# Shaping a minibinder against a DDE-type transposase

The target, from a Corynebacterium DDE-type integrase/transposase/recombinase: MPTTHLCGDITYLRTGQGWMYLATVIDLTTRMIVGWQISERMTTNLVEDALVMAHKAGYVAGNAIVHTDRGSQYTSKQFAAATCRMDVRLSLRSH

The starting minibinder, 84 residues long: MEEDEEFAEMLEAFAKVFKELKKINEKSFSKKFKKPPSHYIKALEILVRALKTLPKGSRDYRIVKNTYRFLFNKLERMVEKLKR

Structure prediction before any mutation:
């Protein structure tokens, strides 16, 4: 069943050749990972691809809220446009 | 006991999927799923390596472990669809 509440997060993974970054999207009702992406670069595409995966798989209800921190990836104009296209509201964590 | 046994189970399950992937035509897999099997295999390898270094019981360990399980289950379903 699609969810109305999600969390976006980035985990830093240490490798033998430097850092890798894991973006995840978690369904806050079930606590399940519903989207992910791994990259050598911590970019907006990284977090957008994770959310797109969840959306394409049918896990994201219309007008769902995705909660994230205020990392530059989540505050970018590109990410805001992507959430708008997916009918998802972005909730940025306040300090 | 314990966490080592769970890690060993994850590796055993991974090896099993590897064996099944060797039976599948890679071109058919890539056409149907938009990504080659090597893409998923590389992602699983990265996640397993991270689990070896992350503190067990940490939030990051839990996130990486759950991501591994999600990806592995997806790959199993894809392999089952191409079983021939």
């Amino acid at each position: 069943m699609p969810t109305t509440h999600l969390c976006g997060d980035i985990t830093y993974l240490r490798t033998g050749q430097g850092w890798m970054y894991l973006a995840t999207v978690i369904d806050l009702t079930t606590r399940m990972i519903v989207g992910w992406q791994i990259s050598e670069r911590m970019t907006t595409n990284l977090v957008e691809d994770a959310l797109v995966m969840a959306h394409k798989a049918g896990y994201v209800a219309g007008n769902a809220i995705v909660h994230t921190d205020r990392g530059s990836q989540y505050t970018s104009k590109q990410f805001a446009a992507a959430t708008c296209r997916m009918d998802v509201r972005l909730s940025l964590r306040s300090h | 006991m314990e966490e080592d046994e769970e890690f060993a189970e994850m590796l055993e399950a991974f090896a099993k999927v590897f064996k099944e992937l060797k039976k599948i035509n890679e071109k058919s897999f890539s056409k149907k799923f938009k990504k080659p099997p090597s893409h998923y295999i590389k992602a699983l390898e990265i996640l397993v390596r991270a689990l070896k270094t992350l503190p067990k019981g940490s939030r990051d360990y839990r996130i990486v472990k759950n991501t591994y399980r999600f990806l592995f289950n997806k790959l199993e379903r894809m392999v089952e669809k191409l079983k021939r």

The site lies mostly on the target's strands. These present the hydrophobic Leu13, Met20, Leu22, Ile33, Val34, Trp36 and Ile38, alongside the polar Asp9, Thr11, Arg14 and Thr24. The loop from Thr15 to Gln17, loop residue Tyr59 and the helical Met53 and Lys56 complete it.

Every structure and binding effect here is predicted by computer, not measured. Each variant mutates the template, meaning the best binder so far. At first that is the starting design, which has no reliably modelled position on the target.

## Helix 4 and its neighbor

Threonine 67 to tyrosine: predicted binding deteriorates versus the template. A small polar side chain in helix 4 becomes a large aromatic one, but neither design docks convincingly, so contacts cannot explain the loss.

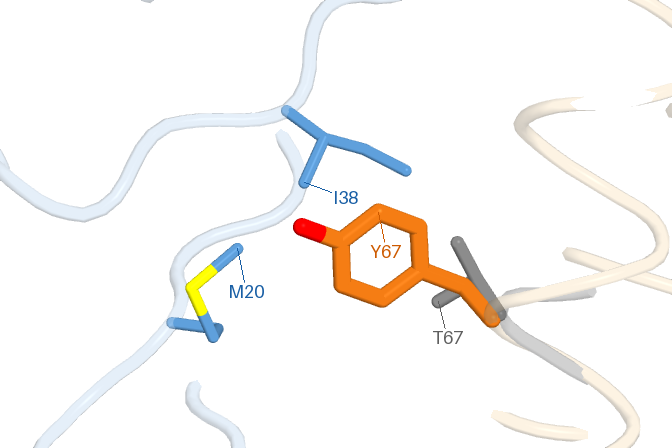
Threonine 67 to tyrosine near target Met20 and Ile38, with the old binder laid onto the new pose, the old side chain gray, the new one orange and target residues blue. Each close-up shows one of several predicted models, with close polar atoms joined by dashes; only those that persist from model to model count as bonds in the text.

Introduced into the template, alanine 50 to leucine, arginine 59 to asparagine and threonine 67 to methionine produce a predicted loss in binding. They add hydrophobic bulk to helices 3 and 4 and remove a positive charge. The pose stays uncertain, and no single mutation can be blamed.

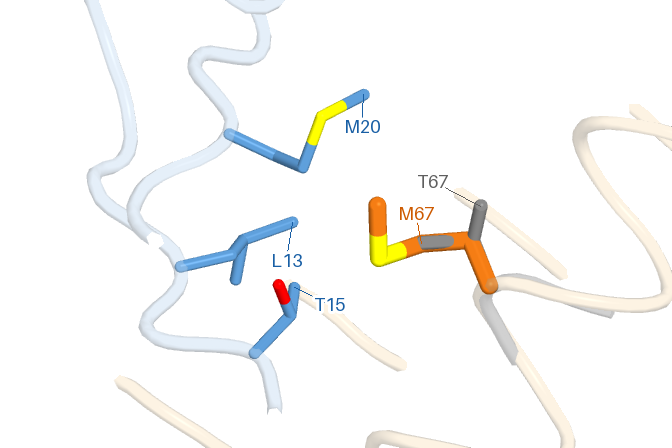
Threonine 67 to methionine near target Leu13, Thr15 and Met20, with the old binder laid onto the new pose.

It seems from the model that the aspartate 60 to tyrosine variant binds less strongly than the template. Trading an acid for an aromatic ring early in helix 4 leaves the binder's placement unresolved.

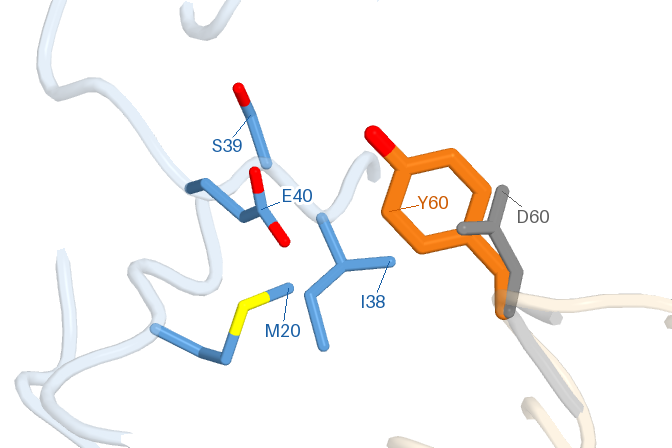
Aspartate 60 to tyrosine near target Met20, Ile38 and Glu40, with the old binder laid onto the new pose.

Aspartate 60 to methionine: computed binding again falls below the template's. A flexible chain also fails to settle the pose. Both replacements are larger and uncharged, so a short polar residue may suit this position.

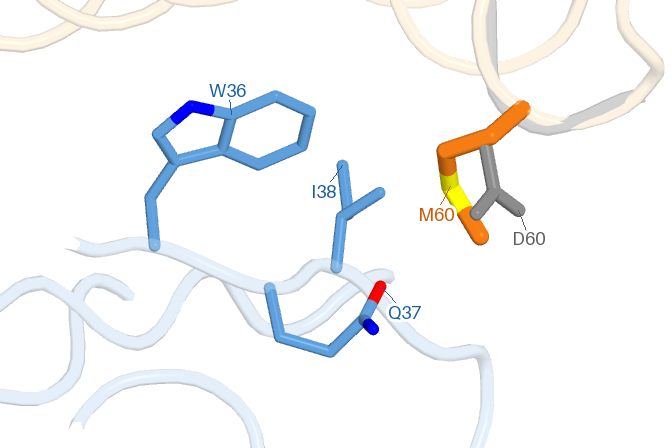
Aspartate 60 to methionine near target Trp36, Gln37 and Ile38, with the old binder laid onto the new pose.

## Along helices 3 and 4

In the template, leucine 47 to isoleucine and arginine 59 to isoleucine together lower predicted binding. Isoleucine branches close to the backbone and favors helices less than either original residue. That could matter, but there is no dependable complex to check it against.

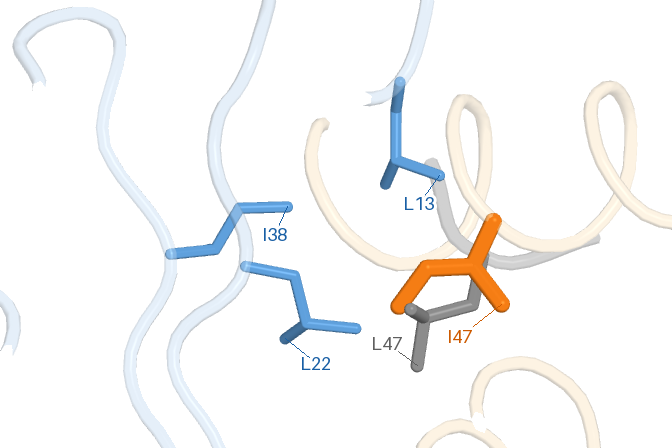
Leucine 47 to isoleucine near target Leu13, Leu22 and Ile38.

The leucine 47 to alanine variant appears, in the model, to bind less strongly than the template. It strips hydrophobic surface from helix 3, and the binder still finds no clear resting place.

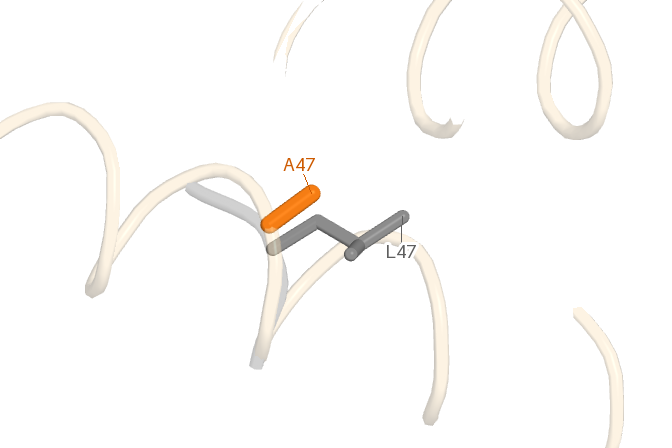
Leucine 47 to alanine, with the old binder laid onto the new pose and no target residue close enough to draw.

Threonine 67 to isoleucine: predicted binding weakens versus the template. The branched shape remains while the hydroxyl goes, yet the extra hydrophobicity yields no trustworthy interface.

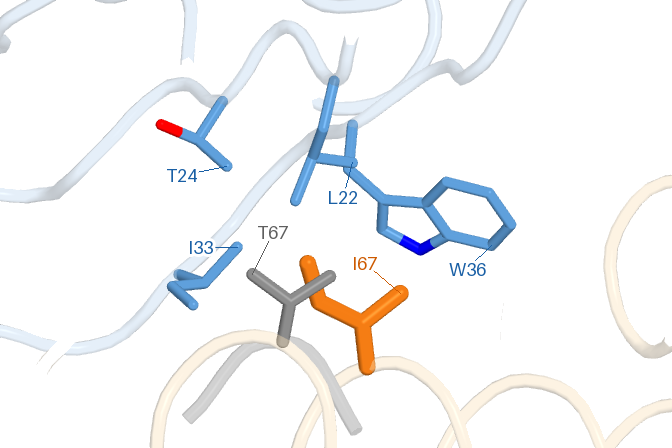
Threonine 67 to isoleucine near target Leu22, Thr24, Ile33 and Trp36.

Introduced together, alanine 50 to serine, threonine 67 to alanine and phenylalanine 70 to asparagine produce a computed loss against the template. Giving up an aromatic ring could be costly against such a hydrophobic site, though the docking remains too uncertain to tell.

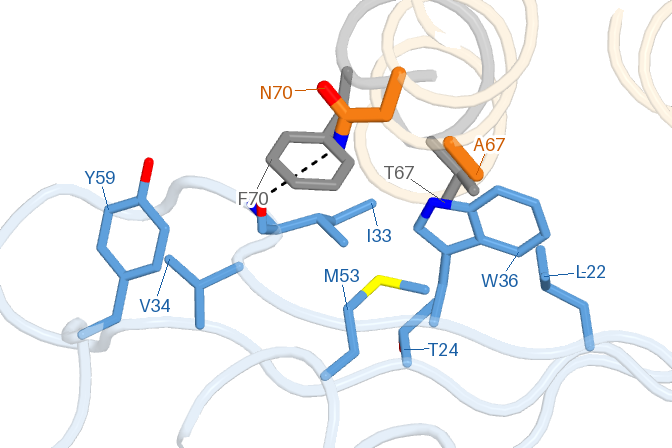
Phenylalanine 70 to asparagine and threonine 67 to alanine near target Leu22, Ile33, Val34 and Trp36.

The variant with arginine 49 to phenylalanine and threonine 67 to glutamate is expected to bind less strongly than the template. Both mutations make the binder more negative, and no defined pose emerges. The starting design remains the template.

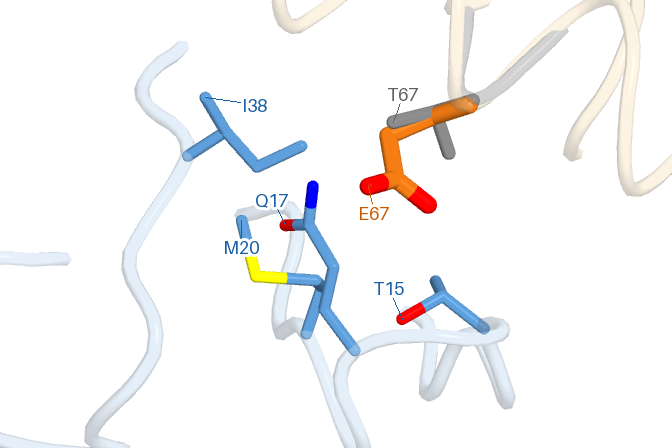
Threonine 67 to glutamate near target Thr15, Gln17, Met20 and Ile38, with the old binder laid onto the new pose.

Lysine 74 to glutamine: predicted binding improves greatly over the template. The binder now adopts a well-defined pose, with Gln74 in helix 4 hydrogen bonding to target Trp36. A neutral amide can pair with the tryptophan's polar groups, and is probably easier than a charged lysine to bury beside a hydrophobic surface. This variant becomes the template.

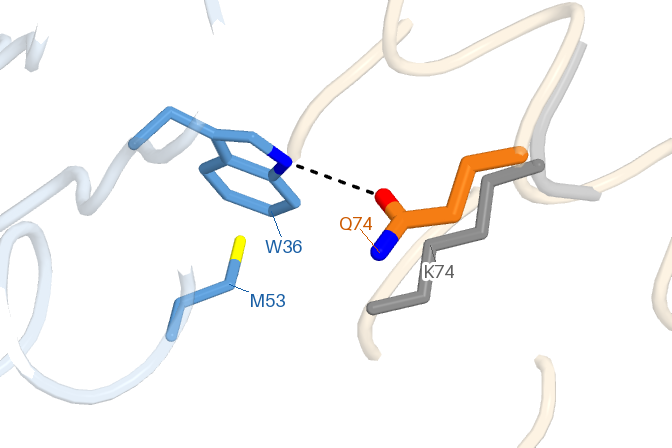
Lysine 74 to glutamine near target Trp36 and Met53.

Introduced into this template, histidine 39 to asparagine, alanine 50 to leucine and valine 64 to glutamine produce a large predicted loss. Beforehand, binder His39 grazes target Trp36 and Gln37, Ala50 rests against target Leu13, and Val64 brushes target Thr11, Leu13 and Leu22. Afterwards the pose is no longer reliable. Leucine may crowd the alanine's spot, or glutamine may sit poorly among leucines.

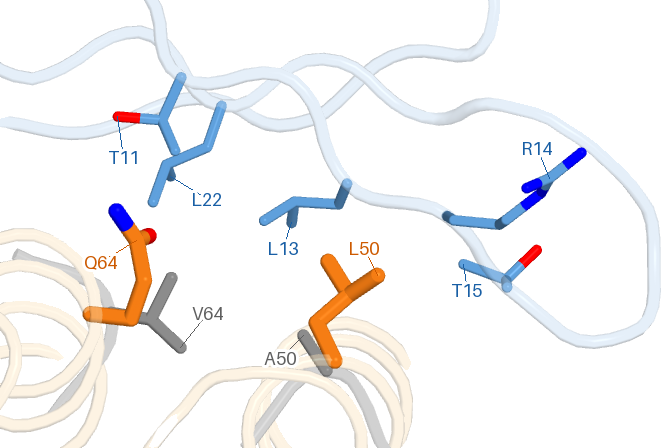
Valine 64 to glutamine and alanine 50 to leucine near target Thr11, Leu13 and Leu22, with the variant laid onto the earlier pose.

It seems from the model that the histidine 39 to glutamate and valine 64 to proline variant binds far less strongly than the template. Both original residues touch the target only lightly, yet the defined pose disappears. Proline lacks the backbone hydrogen a helix needs and may distort helix 4, although the new charge could also contribute.

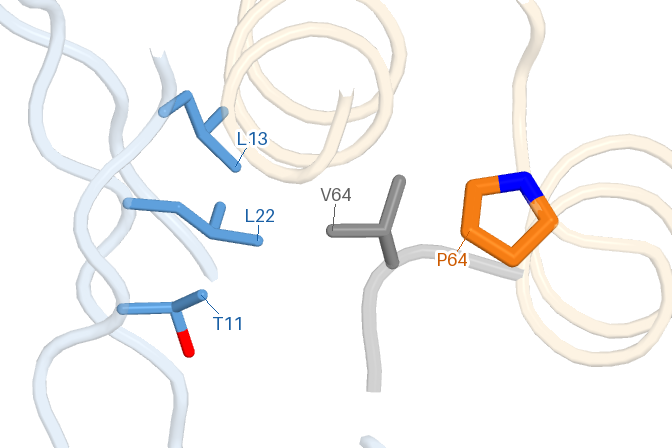
Valine 64 to proline near target Thr11, Leu13 and Leu22, with the variant laid onto the earlier pose.

## Facing the target's strands

Alanine 50 to lysine, isoleucine 63 to methionine and leucine 71 to tyrosine: computed binding deteriorates sharply versus the template. In the template, Ala50 meets target Leu13, Ile63 skims target Asp9, Thr11, Leu22 and Thr24, and Leu71 leans on target Trp36. The variant cannot be placed with confidence. All the new side chains are longer, so crowding is a plausible cause.

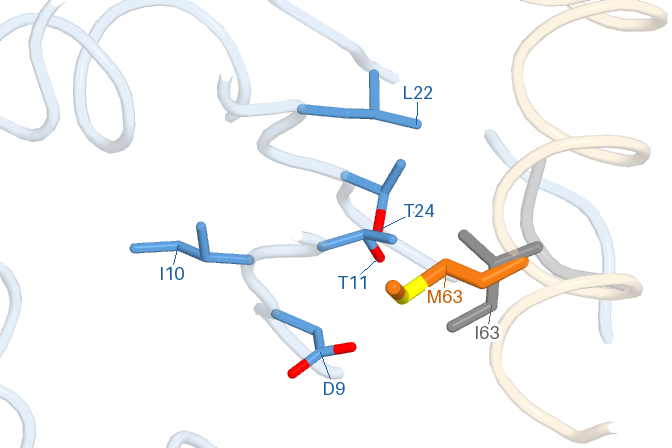
Isoleucine 63 to methionine near target Asp9, Thr11, Leu22 and Thr24, with the variant laid onto the earlier pose.

Introduced into the template, leucine 47 to phenylalanine and asparagine 66 to aspartate produce a predicted gain in binding. Leu47 lies against target Ile38, whereas Phe47 reaches target Leu22 and Trp36, a hydrophobic patch well suited to a broad ring. Position 66 goes from grazing target Ile33 to firm contact. Binder Val64 also settles against target Leu13, and binder Phe70 against target Tyr59. The ring is an appealing explanation, but neither mutation is tested alone. Both carry forward.

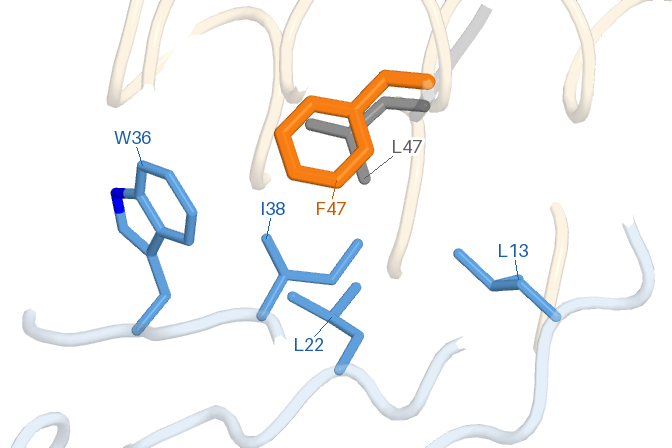
Leucine 47 to phenylalanine near target Leu13, Leu22, Trp36 and Ile38.

The leucine 71 to isoleucine variant is modelled to bind less strongly than the template. Either side chain contacts target Trp36. Binder Phe47 gains target Leu13, while binder Lys34 stops resting against target Asp49. These shifts do not clearly explain the loss; isoleucine's early branch may fit the helix or the tryptophan less well.

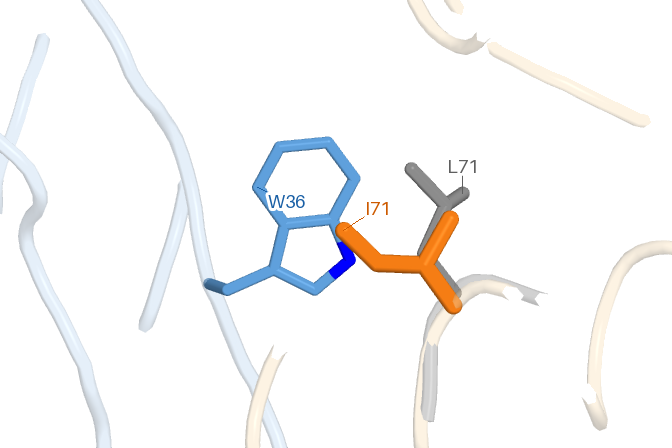
Leucine 71 to isoleucine beside target Trp36.

Arginine 49 to aspartate: predicted binding holds steady versus the template. Neither residue at this helix 3 position keeps a lasting contact with the target. Binder Lys34 loses its contact and salt bridge with the target's Asp49, and binder Asp66 leaves target Ile33, which suggests these interactions are dispensable. The template stays as it is.

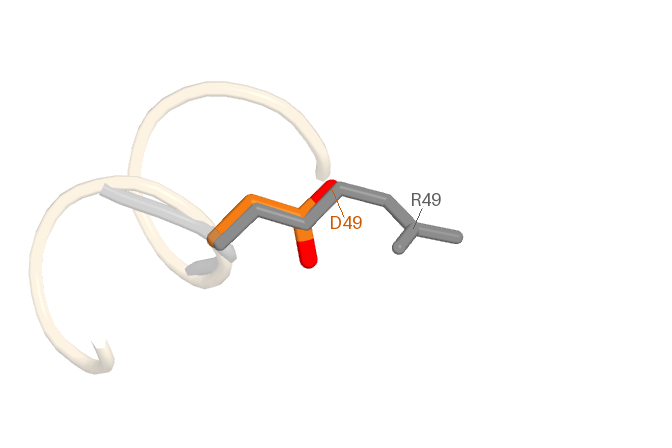
Arginine 49 to aspartate, with no target residue close enough to draw.

Added to the template, leucine 71 to isoleucine and leucine 82 to alanine produce a computed loss. Position 82, late in helix 4, has no steady target contact in either form. Ile71 still meets target Trp36, binder Phe47 picks up target Leu13 and Ile38, and binder Lys34 again slips off target Asp49. Ile71 is the likelier cause, since it also loses on its own.

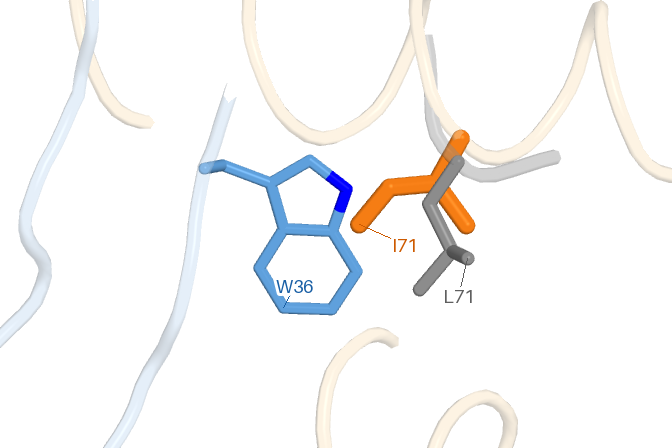
Leucine 71 to isoleucine next to target Trp36.

## The rim and the core

It seems from the model that the variant with phenylalanine 14 to isoleucine, arginine 49 to aspartate and threonine 53 to asparagine binds more strongly than the template. None of the original residues holds a steady target contact, and neither does Ile14 in helix 1. Binder Asp49, however, now rests against target Thr15 and hydrogen bonds to the backbone of target Gly16, while Asn53 bonds to the backbone of target Arg14. Short polar side chains suit such exposed backbone.

Elsewhere, binder Phe47 gains target Ile38 and Ala50 gains target Leu13. Binder Lys34 parts from target Asp49, Val64 from target Leu13, and His39 loses a hydrogen bond to target Gln37. Since the aspartate alone brings no predicted gain, the improvement appears to need at least one companion mutation. All three enter the template.

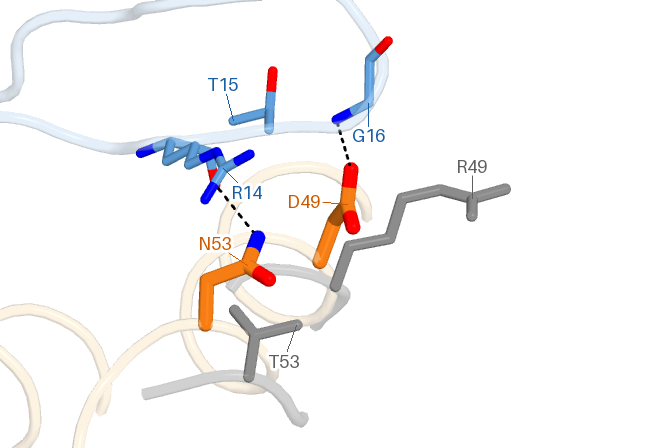
Arginine 49 to aspartate and threonine 53 to asparagine near target Arg14, Thr15 and Gly16.

Aspartate 49 to asparagine, phenylalanine 70 to tryptophan and leucine 71 to alanine: predicted binding stays about level with the template. Asn49 lets go of the target loop, and Asn53 loses its backbone bond. Trp70 keeps the phenylalanine's contacts with target Ile33 and Val34 but exchanges Trp36 for Tyr59, while Ala71 still touches target Trp36. Binder Phe47 shifts from target Ile38 to Leu13, and binder His39 and Gln74 form hydrogen bonds to target Gln37 and Trp36, respectively. Gains and losses may cancel, and the template is kept.

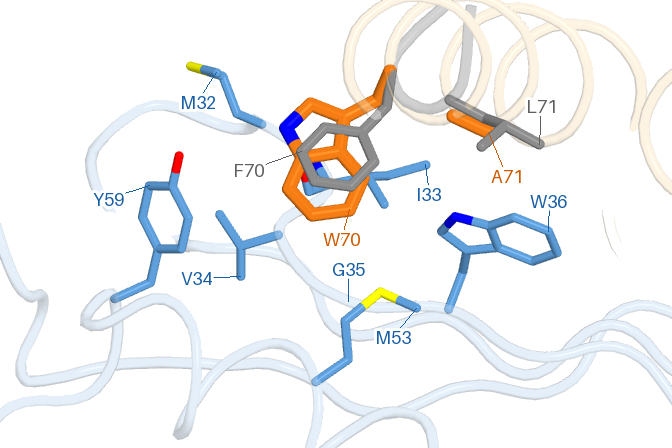
Phenylalanine 70 to tryptophan and leucine 71 to alanine near target Ile33, Val34, Trp36 and Tyr59.

## The whole interface

The best design carries Ile14, Phe47, Asp49, Asn53, Asp66 and Gln74. It has a confidently modelled interface and is predicted to bind far better than the starting design.

Its sequence: MEEDEEFAEMLEAIAKVFKELKKINEKSFSKKFKKPPSHYIKALEIFVDALKNLPKGSRDYRIVKDTYRFLFNQLERMVEKLKR

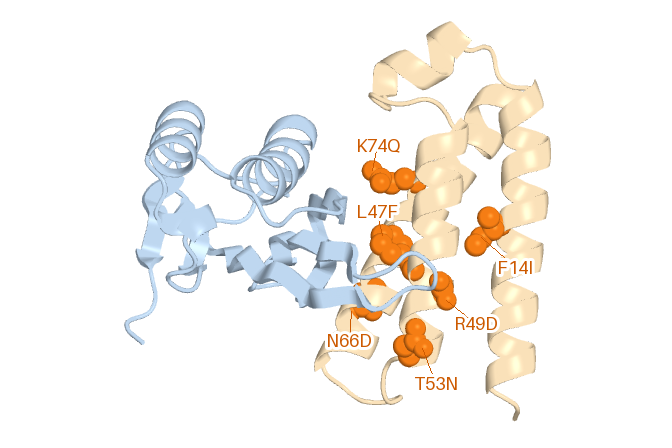
The final complex, with the target pale blue, the binder pale orange and side chains that differ from the start as orange spheres.

The predictions favor a hydrophobic face on helices 3 and 4 built around target Trp36, which binder Tyr40, Ala43, Phe47, Thr67, Phe70 and Leu71 all contact. Aromatic rings suit positions 47 and 70, with Phe47 also covering target Leu22 and Ile38, and Phe70 covering target Ile33 and Val34. Binder Ile46 extends this face to target Met20 and Ile38, Ile63 to target Thr24, and little Ala50 to target Leu13.

At the edges, the models favor polar partners: binder Asp49 and Asn53 for the backbone of target Gly16 and Arg14, binder Arg59 in a salt bridge with target Asp9, and binder Asp60 against target Thr11. Glutamine is strongly preferred to lysine at 74, although its hydrogen bond comes and goes and is absent from the final model. Binder Lys34 sits near the like-charged target Lys56, a possible weak spot that goes untested.

The predictions argue against isoleucine at 71 and, from combined mutations only, against long side chains at 50 and proline or glutamine at 64. They also favor keeping the short, polar Asp60 and Thr67, though every replacement there is tried before the binder has a defined pose.